# Designing a nanobody against a DUF3846 domain

The target is a DUF3846 domain-containing protein from Eubacteriales.

Target sequence: MMKNENTIKVLKIEPGKMPYEKEMVNDLEGIQAEVEGMFECVYLDNNCIAVVNEEGKLNGMELNRRIGNDIIAGPFFICGDSDDGEFISLTDEQMEVFASEFKDAPVFSGDEPEAQPRMIVTSFNY

Starting nanobody, numbered sequentially along its chain: QVQLVESGGGLVQAGGSLRLSCAASGSILSTNQVGWYRQAPGKQRELVAAITKGGKALYADSVKGRFTLSRDNAKNTVYLQMNSLKPEDTAVYYCNVRDGERYWGQGTQVTVSS

Co-folded model of the target and the binder:
């Protein structure tokens, strides 16, 4: 069982820490390892994607950074978005932009409206 | 209110095939990330296949090459074609979509006999 060497260069962002560059395996297992669970994509400007834990606030992960009108909980990464919908490596310019954007780890009180888990809505009583 | 309805589950012998469908009212499945999850008794729910908003299809290693996710935008339906089924694929299968909020269906049972 040889590992497939399908890796991309991303910007990793952890709660309370400076962003850093890393290589990650670009498959479902690799993605879920980086965000520590099931993932969700948040599409950004400049053809980039923030890949986050889809249940980070529900799972009580540490609040990490603001993206748009939301607060992301848990570790996440930023990668490039190809014209074909693939996750691809960040360019050096994209890396610099987002490393600067997320340089400072903010302090959250936990009372922010955006820090609250969203309600899960189903089609049944579950 | 968004309603997701899974169908296509059933009892099948090992090596067999099933096609699961996830249907919704409106366009929610054609414009958002959609995932197929499964949960076997006594186990945590796992994501087995997903298609991102940008169209990237991802599969867990345990199903890669056997399962294929597809989207029919005209019918607002997502499919999971499951081939070469194994007893360990036995689970309740759920589709899920996120459009600001996260929506789940009721699930459809897949049972694979040896």
């Amino acid at each position: 069982m040889m590992k497939n060497e399908n890796t991309i260069k991303v910007l990793k962002i952890e709660p309370g820490k400076m962003p850093y560059e890393k290589e990650m395996v670009n498959d479902l297992e690799g993605i879920q390892a980086e965000v520590e669970g099931m993932f969700e994509c948040v599409y950004l400007d400049n053809n980039c994607i923030a890949v986050v834990n889809e249940e980070g606030k529900l799972n009580g992960m540490e609040l990490n950074r603001r993206i748009g009108n939301d607060i992301i909980a848990g570790p996440f990464f930023i990668c490039g978005d190809s014209d074909d919908g693939e996750f691809i490596s960040l360019t050096d310019e994209q890396m610099e932009v987002f490393a600067s954007e997320f340089k400072d780890a903010p302090v959250f009180s936990g009372d922010e409206p955006e820090a609250q888990p969203r309600m899960i809505v189903t089609s049944f009583n579950y | 209110q968004v309603q997701l309805v899974e169908s296509g589950g059933g009892l099948v012998q090992a090596g067999g095939s099933l096609r699961l469908s996830c249907a919704a009212s409106g366009s929610i499945l054609s414009t958002n990330q959609v995932g197929w999850y499964r949960q076997a008794p006594g186990k945590q729910r796992e994501l087995v296949a997903a298609i991102t908003k940008g169209g990237k299809a991802l599969y867990a290693d345990s199903v890669k090459g056997r399962f294929t996710l597809s989207r029919d935008n005209a019918k607002n339906t997502v499919y999971l074609q499951m081939n070469s089924l194994k007893p360990e694929d036995t689970a309740v299968y759920y589709c899920n979509v996120r459009d600001g909020e996260r929506y789940w269906g009721q699930g459809t049972q897949v049972t694979v006999s040896s």

All structures and binding changes here come from a computer model's assessment of predicted interfaces, not from measurements.

## Step 1: Tyr103His

What happens when Tyr103His puts a smaller ring in the binder's CDR3?

Prediction: The mutation is expected to weaken binding. Tyr103 rests against target Val121, whereas histidine finds no lasting partner. Elsewhere, binder Leu4 loses its backbone hydrogen bond to target Ser123, and binder Ala50 and Thr52 leave target Phe39, so the cost may extend beyond the ring itself. The starting design stays.

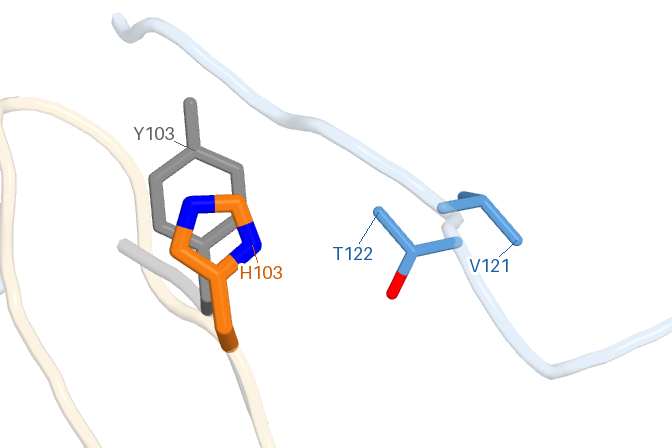
Tyr103His near target Val121 and Thr122, with the old side chain gray, the new one orange and target residues blue. These views use one predicted model apiece and draw its polar contacts as dashes; some don't hold up in repeat predictions, and the text doesn't count them.

## Step 2: Leu58Asn

How does CDR2 respond to Leu58Asn, a polar side chain of similar size?

Prediction: The variant is far less likely to bind, by the model. Leu58 nestles among target Asp27, Leu28, Ile31 and Phe39, and with asparagine the binder cannot be placed reliably. This mostly oily patch probably offers an amide little in return for shedding its water. Leucine stays.

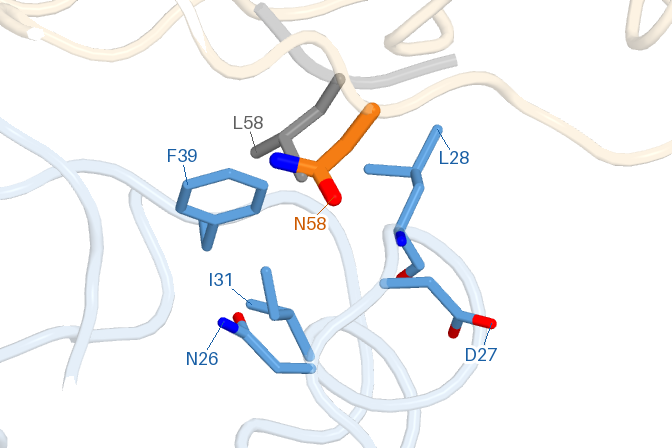
Leu58Asn beside target Asp27, Leu28, Ile31 and Phe39.

## Step 3: Tyr59Ile/Arg102Lys

What comes of pairing Tyr59Ile in CDR2 with Arg102Lys in CDR3?

Prediction: Modelled binding is about the same. Either residue at 59 only grazes target Leu28 and Glu29. Arg102 has packing and a salt bridge with target Glu54, plus a backbone hydrogen bond with target Val121; lysine trades these for a salt bridge to target Glu55. A few contacts elsewhere also go, without evident cost. Neither mutation is kept.

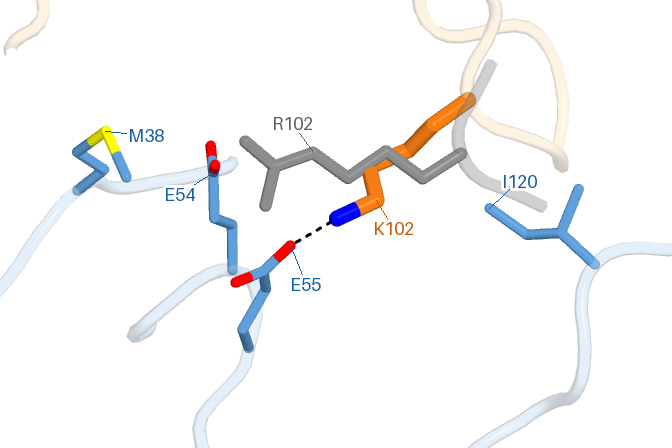
Arg102Lys near target Met38, Glu54, Glu55 and Ile120.

## Step 4: Leu58Ile/Tyr59Asp/Tyr103Arg

Where does Leu58Ile/Tyr59Asp/Tyr103Arg, spanning CDR2 and CDR3, take the design?

Prediction: The trio is predicted to diminish binding sharply, and no trustworthy complex emerges. Isoleucine branches nearer the backbone and may fit the Leu58 patch poorly, while Asp59 could bring negative charge toward target Glu29. The tyrosine that meets target Val121 is also gone. Blame cannot be divided, and all three are dropped.

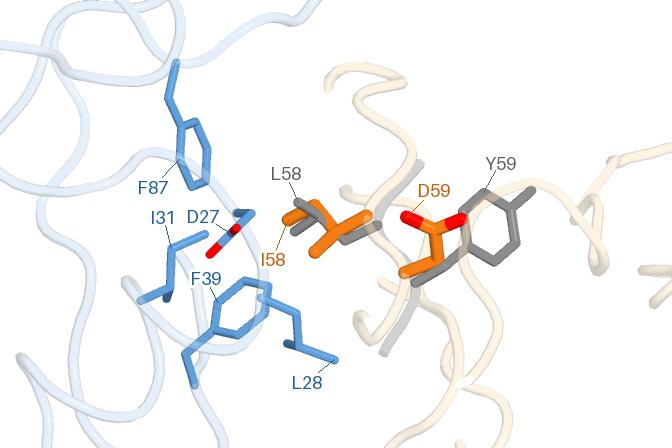
Leu58Ile and Tyr59Asp with target Asp27, Leu28, Ile31, Phe39 and Phe87.

## Step 5: Lys53Arg/Lys56Gly/Glu101Leu

What follows from Lys53Arg/Lys56Gly/Glu101Leu, two mutations in CDR2 and one in CDR3?

Prediction: Together they are predicted to strengthen binding. Arg53 keeps lysine's packing and backbone hydrogen bond with target Tyr43. Gly56 gives up packing against target Glu86 and Phe87 and a salt bridge to the former, but bonds backbone to backbone with target Asp84. Leu101 leans on target Val121, where glutamate only brushed nearby residues.

Binder Thr52 also shifts from target Phe39 and Cys41 to a hydrogen bond with the backbone of target Gly85. A reseated CDR2 and a new oily contact may both help, though no mutation is isolated. This becomes the best design so far.

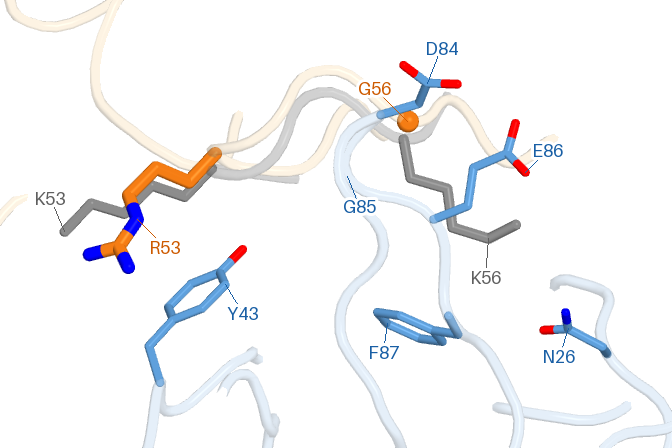
Lys56Gly and Lys53Arg near target Tyr43, Asp84, Gly85, Glu86 and Phe87.

## Step 6: Arg102Gly

What does Arg102Gly do by removing a CDR3 side chain altogether?

Prediction: Binding is predicted to hold roughly steady. Arg102 now has a salt bridge to target Glu40, packing and a hydrogen bond with target Glu54, and a backbone bond with target Val121. Glycine merely skims target Ile120. Those many contacts apparently bring little net benefit. The step 5 design stays.

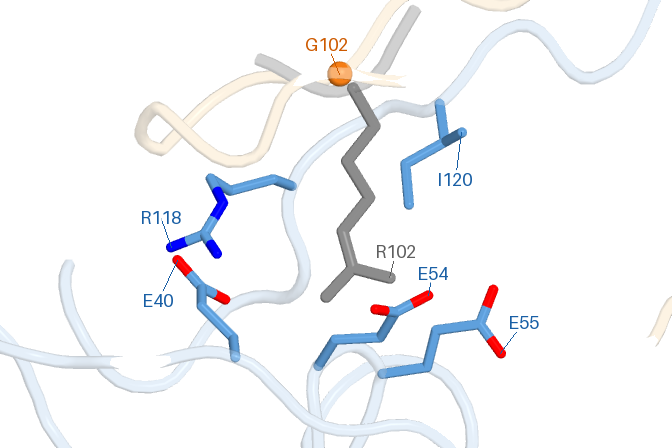
Arg102Gly near target Glu40, Glu54, Glu55 and Ile120.

## Step 7: Gly54Lys

And what of Gly54Lys, which adds a positive side chain to CDR2?

Prediction: The variant is about as likely to bind, by the model. Glycine hardly reaches the target, while lysine lies against target Asp81, Asp83 and Gly85 and forms a salt bridge with that Asp81. Ordering a flexible chain and displacing water may cancel the attraction. The mutation is not kept.

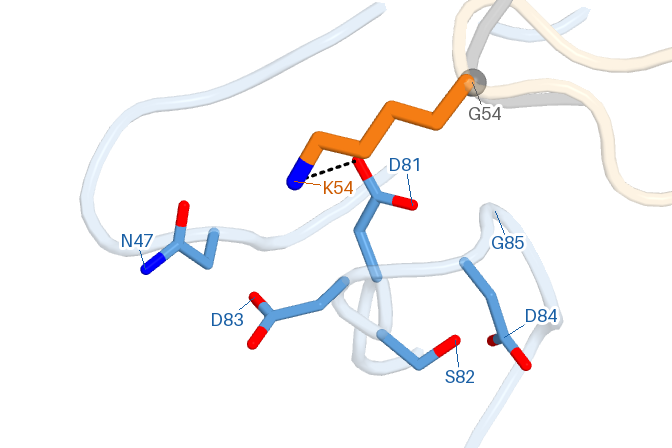
Gly54Lys beside target Asp81, Asp83, Asp84 and Gly85.

## Step 8: Arg98Lys/Tyr103Arg

How does CDR3 fare with Arg98Lys/Tyr103Arg?

Prediction: The pair is predicted to boost binding. Lys98 retains arginine's packing against target Glu40 and its salt bridge to target Glu54, though not its packing there. Arg103 abandons tyrosine's contact with target Val121 and just grazes target Thr122, so an aromatic ring is not essential here.

The contacts do not explain the gain, although extra positive charge may suit this acidic target. Both mutations enter the best design so far.

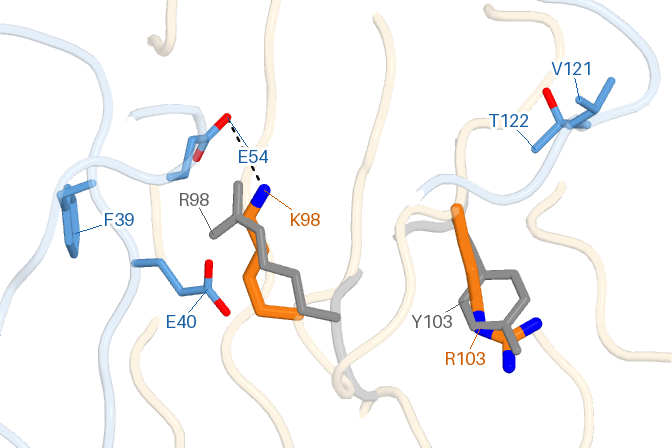
Arg98Lys and Tyr103Arg with target Glu40, Glu54, Val121 and Thr122.

## Step 9: Thr52Ser/Gly54Tyr/Gly56Leu

What is the effect of Thr52Ser/Gly54Tyr/Gly56Leu, all within CDR2?

Prediction: A large weakening of binding is predicted, and the model finds no convincing arrangement. Thr52 bonds to the backbone of target Gly85 and contacts target Phe87; serine lacks its methyl group. Both glycines lie near target Asp84, where bulky replacements could crowd the loop. Any of the three may be responsible, and none is kept.

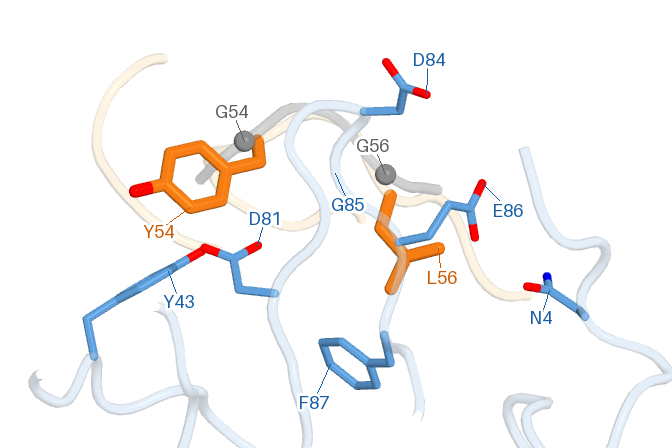
Gly56Leu and Gly54Tyr near target Tyr43, Asp84, Gly85 and Phe87.

## Step 10: Gln33Leu/Gly54Tyr

What happens with Gln33Leu/Gly54Tyr, in CDR1 and CDR2 respectively?

Prediction: This variant is much less likely to bind, by the model, and its placement is uncertain. Gln33 hydrogen-bonds to the backbone of target Phe39 and Cys41, which a leucine side chain cannot do. That is a plausible cause, but Tyr54 also appears in step 9 and could contribute. Both are discarded.

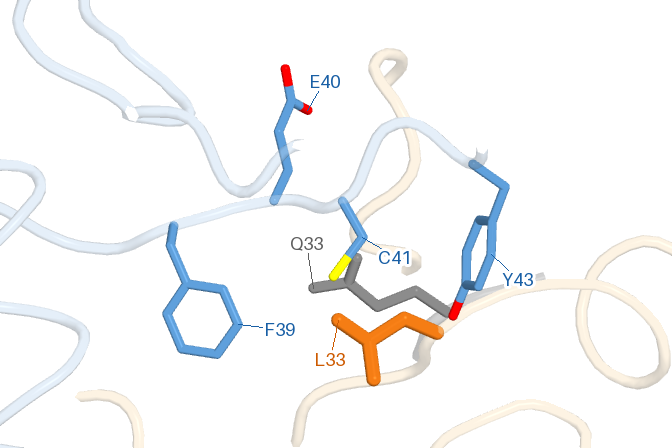
Gln33Leu beside target Phe39, Glu40, Cys41 and Tyr43.

## Step 11: Ala50Pro/Leu58Gly/Arg102Glu

How does the design take Ala50Pro/Leu58Gly/Arg102Glu, which alters CDR2 and reverses a CDR3 charge?

Prediction: Binding is predicted to diminish greatly. Pro50 loses alanine's contact with target Phe39, and Gly58 loses leucine's with target Asp27, Ile31 and Phe39. Glu102 gains a salt bridge to target Arg118 and backbone bonds with target Met119 and Val121, but sits near the like charge of target Glu54, which arginine had contacted. Lost hydrophobic packing may outweigh the new bonds. The step 8 design stays.

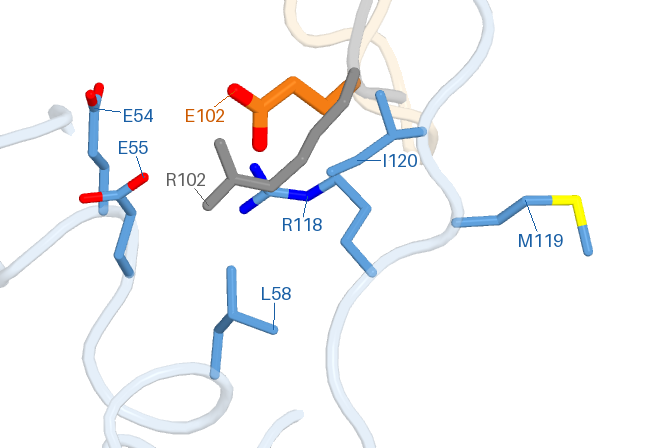
Arg102Glu near target Glu54, Arg118, Met119 and Ile120.

## Step 12: Arg53Tyr/Gly55Arg/Leu101Tyr

What does Arg53Tyr/Gly55Arg/Leu101Tyr bring to CDR2 and CDR3?

Prediction: The combination is predicted to weaken binding severely, leaving no dependable binding mode. Rigid rings replace Arg53, which lies along target Tyr43, and Leu101, now against target Ile120. Arg55 adds bulk where glycine lightly touches target Asp84 and Gly85. Crowding is possible, but the cause is unresolved and the set is dropped.

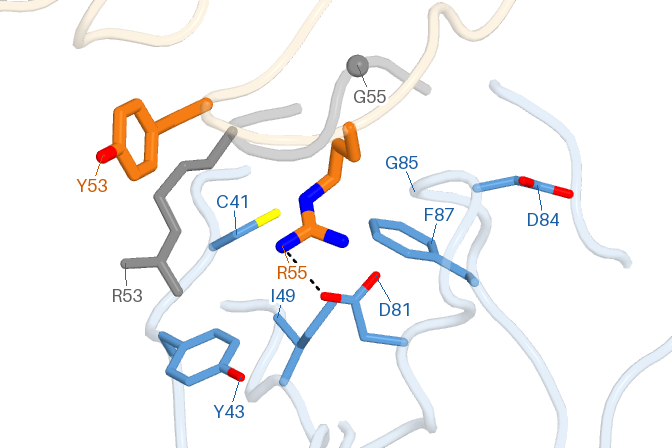
Gly55Arg and Arg53Tyr near target Tyr43, Asp81, Asp84 and Gly85.

## Step 13: Gln33Ile/Arg53Ile

What if Gln33Ile/Arg53Ile places an isoleucine in both CDR1 and CDR2?

Prediction: By the model, binding becomes far less likely, and the complex cannot be settled with confidence. Ile33 cannot reproduce glutamine's hydrogen bonds to the backbone of target Phe39 and Cys41, and Ile53 removes the long, charged chain beside target Tyr43. Either loss could matter. Neither mutation is kept.

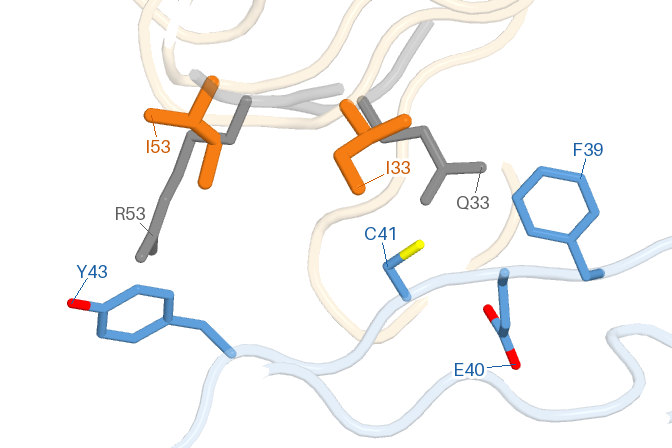
Gln33Ile and Arg53Ile along target Phe39, Glu40, Cys41 and Tyr43.

## Step 14: Arg102Ser

How does the small, polar side chain of Arg102Ser sit in CDR3?

Prediction: The mutation is predicted to strengthen binding. Arginine's packing and hydrogen bond with target Glu54 disappear, and serine has no consistent partner. However, binder Lys98 now lies against that glutamate, and binder Trp104 against target Thr122.

Removing arginine may let its neighbors settle. Small size alone is not the explanation, since glycine was neutral, albeit in an earlier design. This is now the best design so far.

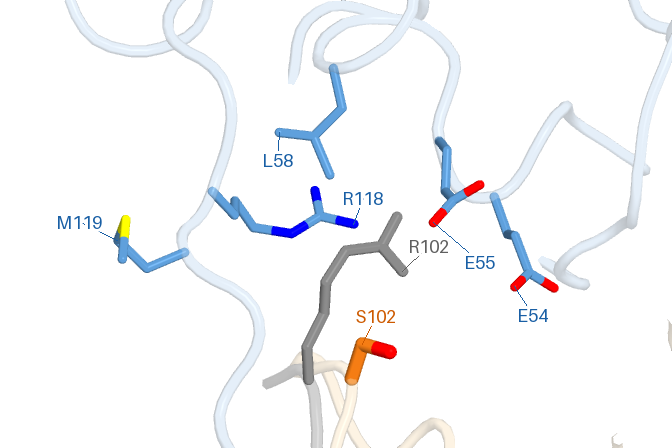
Arg102Ser near target Glu54, Glu55, Arg118 and Met119.

## Step 15: Gly56Ala/Leu58Asn/Lys98Phe

What results from Gly56Ala/Leu58Asn/Lys98Phe, across CDR2 and CDR3?

Prediction: The variant is far less likely to bind, by the model, which gives it no reliable position. Asn58 was already damaging alone in step 2. Phenylalanine also cannot form Lys98's salt bridge to target Glu54, and alanine may disturb Gly56's backbone bond with target Asp84, but their separate effects are unknown. All three are dropped.

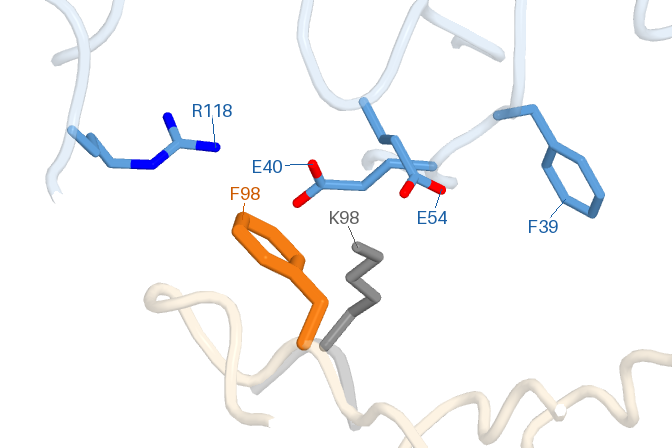
Lys98Phe, with the variant overlaid on the earlier design's pose, near target Phe39, Glu40 and Glu54.

## Step 16: Arg53Lys/Lys98Arg/Arg103Tyr

What happens when Arg53Lys/Lys98Arg/Arg103Tyr restores three starting residues in CDR2 and CDR3?

Prediction: The reversal is predicted to diminish binding substantially. Lys53 keeps the contacts with target Tyr43, Arg98 moves the salt bridge from target Glu54 to Glu40, and Tyr103 regains target Val121. Binder Tyr37, Leu58 and Trp104 lose packing against target Glu54, Asp27 and Thr122, respectively. The result agrees with step 8, though these contacts hardly explain its size. The step 14 design stays.

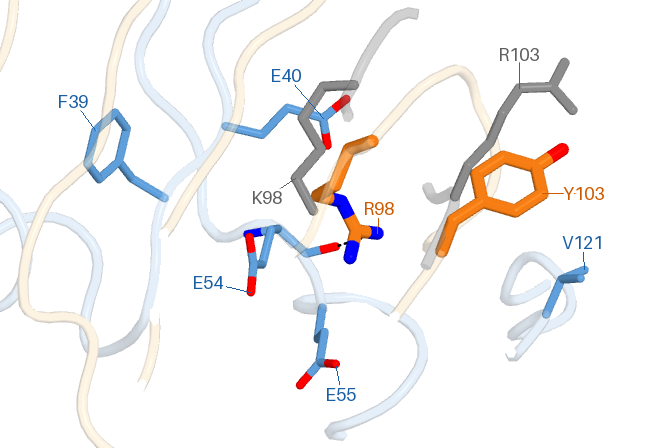
Lys98Arg and Arg103Tyr with target Glu40, Glu54 and Val121.

## Step 17: Gly56Thr

What does the branched side chain of Gly56Thr do in CDR2?

Prediction: A steep drop in binding is predicted. Threonine hydrogen-bonds to the backbone of target Gly85 and Glu86, but glycine's backbone bond with target Asp84 is lost. Binder Leu58 and Trp104 lose some packing too, despite new polar contacts elsewhere. Glycine may allow a close approach or backbone shape that threonine resists, and it stays.

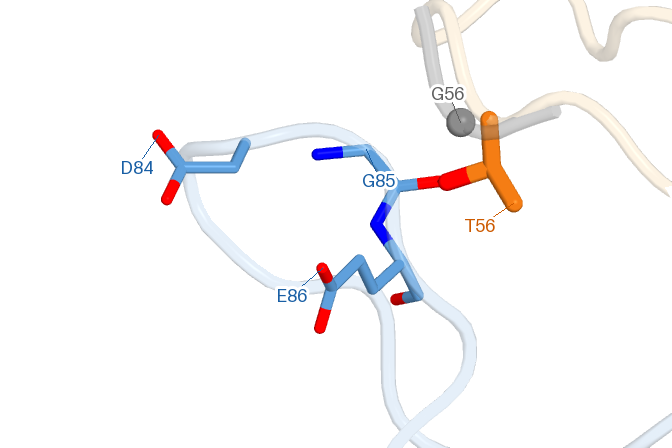
Gly56Thr beside target Asp84, Gly85 and Glu86.

## Step 18: Arg53Leu

How does CDR2 respond when Arg53Leu trades charge for a hydrophobic side chain?

Prediction: The mutation is predicted to weaken binding greatly. Leucine keeps the contacts with target Tyr43 and adds packing against target Cys41 and Val42. Yet binder Gly56 loses its bond with target Asp84, and binder Ala50 and Leu58 slip from target Phe39 and Asp27, respectively. The local gain seems to pull the loop out of place, and the lost charge may matter too. Arginine stays.

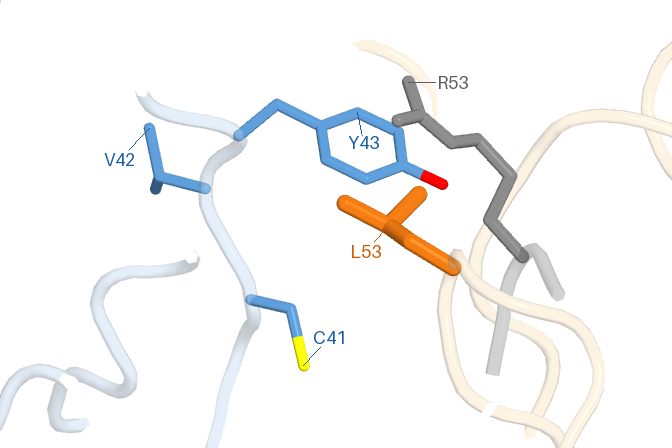
Arg53Leu against target Cys41, Val42 and Tyr43.

## Step 19: Gly56Arg

What comes of Gly56Arg, a long, positive side chain in CDR2?

Prediction: The variant is less likely to bind, by the model. Arginine hydrogen-bonds to target Asn26 and forms a salt bridge with target Glu86. However, the backbone bond with target Asp84 goes, as does binder Thr52's bond to target Gly85. The new contacts may partly compensate, which would explain a smaller cost than threonine's. Glycine stays.

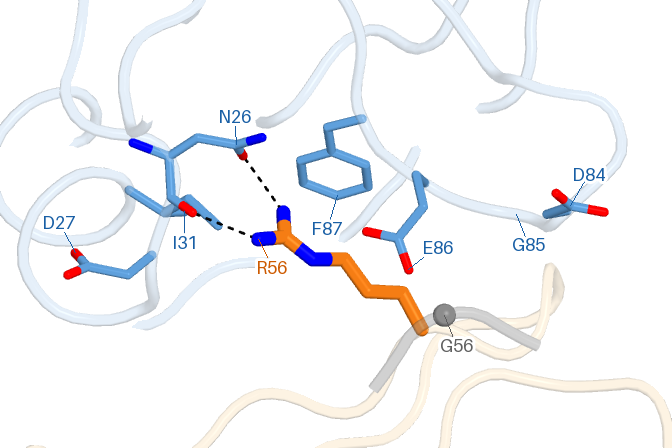
Gly56Arg near target Asn26, Asp84, Gly85 and Glu86.

## The final design

The overall best is the step 14 design, carrying Lys53Arg/Lys56Gly/Arg98Lys/Glu101Leu/Arg102Ser/Tyr103Arg. Its interface is modelled with confidence, and it is predicted to bind far better than the start.

Final sequence: QVQLVESGGGLVQAGGSLRLSCAASGSILSTNQVGWYRQAPGKQRELVAAITRGGGALYADSVKGRFTLSRDNAKNTVYLQMNSLKPEDTAVYYCNVKDGLSRWGQGTQVTVSS

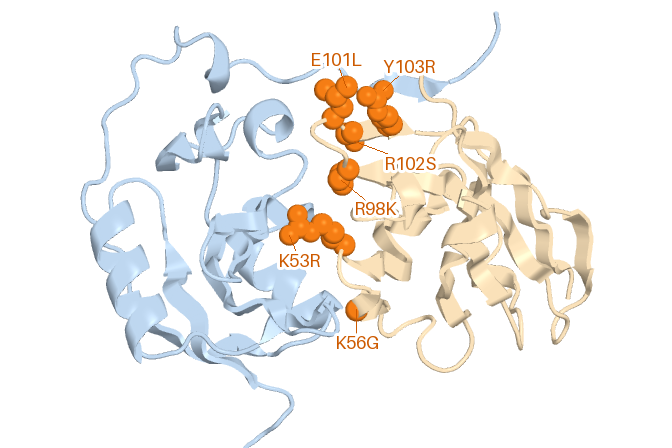
The final complex, with the target pale blue, the binder pale orange and side chains that differ from the start as orange spheres.

## What this target wants from a binder

The predictions favor hydrophobic cover around target Phe39, supplied by binder Leu47, Ala50 and especially Leu58. They also favor polar links to the target's backbone, through binder Gln33, Thr52 and Gly56, although Gln33 and Thr52 are never changed alone. Position 53 does best with a long, positive side chain beside target Tyr43.

At the acidic patch of target Glu40, Glu54 and Glu55, the favored binder has Lys98, accompanied by Arg103 and a small Ser102. Framework residues complete the interface, though none is varied: Tyr37 and Arg45 meet that patch, while Trp104 and Gln106 hold target Thr122 to Phe124.

The predictions argue against a polar residue at binder position 58, leucine at 53 and replacing glycine at 56. They also caution against chasing salt bridges, since a new contact can bring no benefit or come at the expense of its neighbors.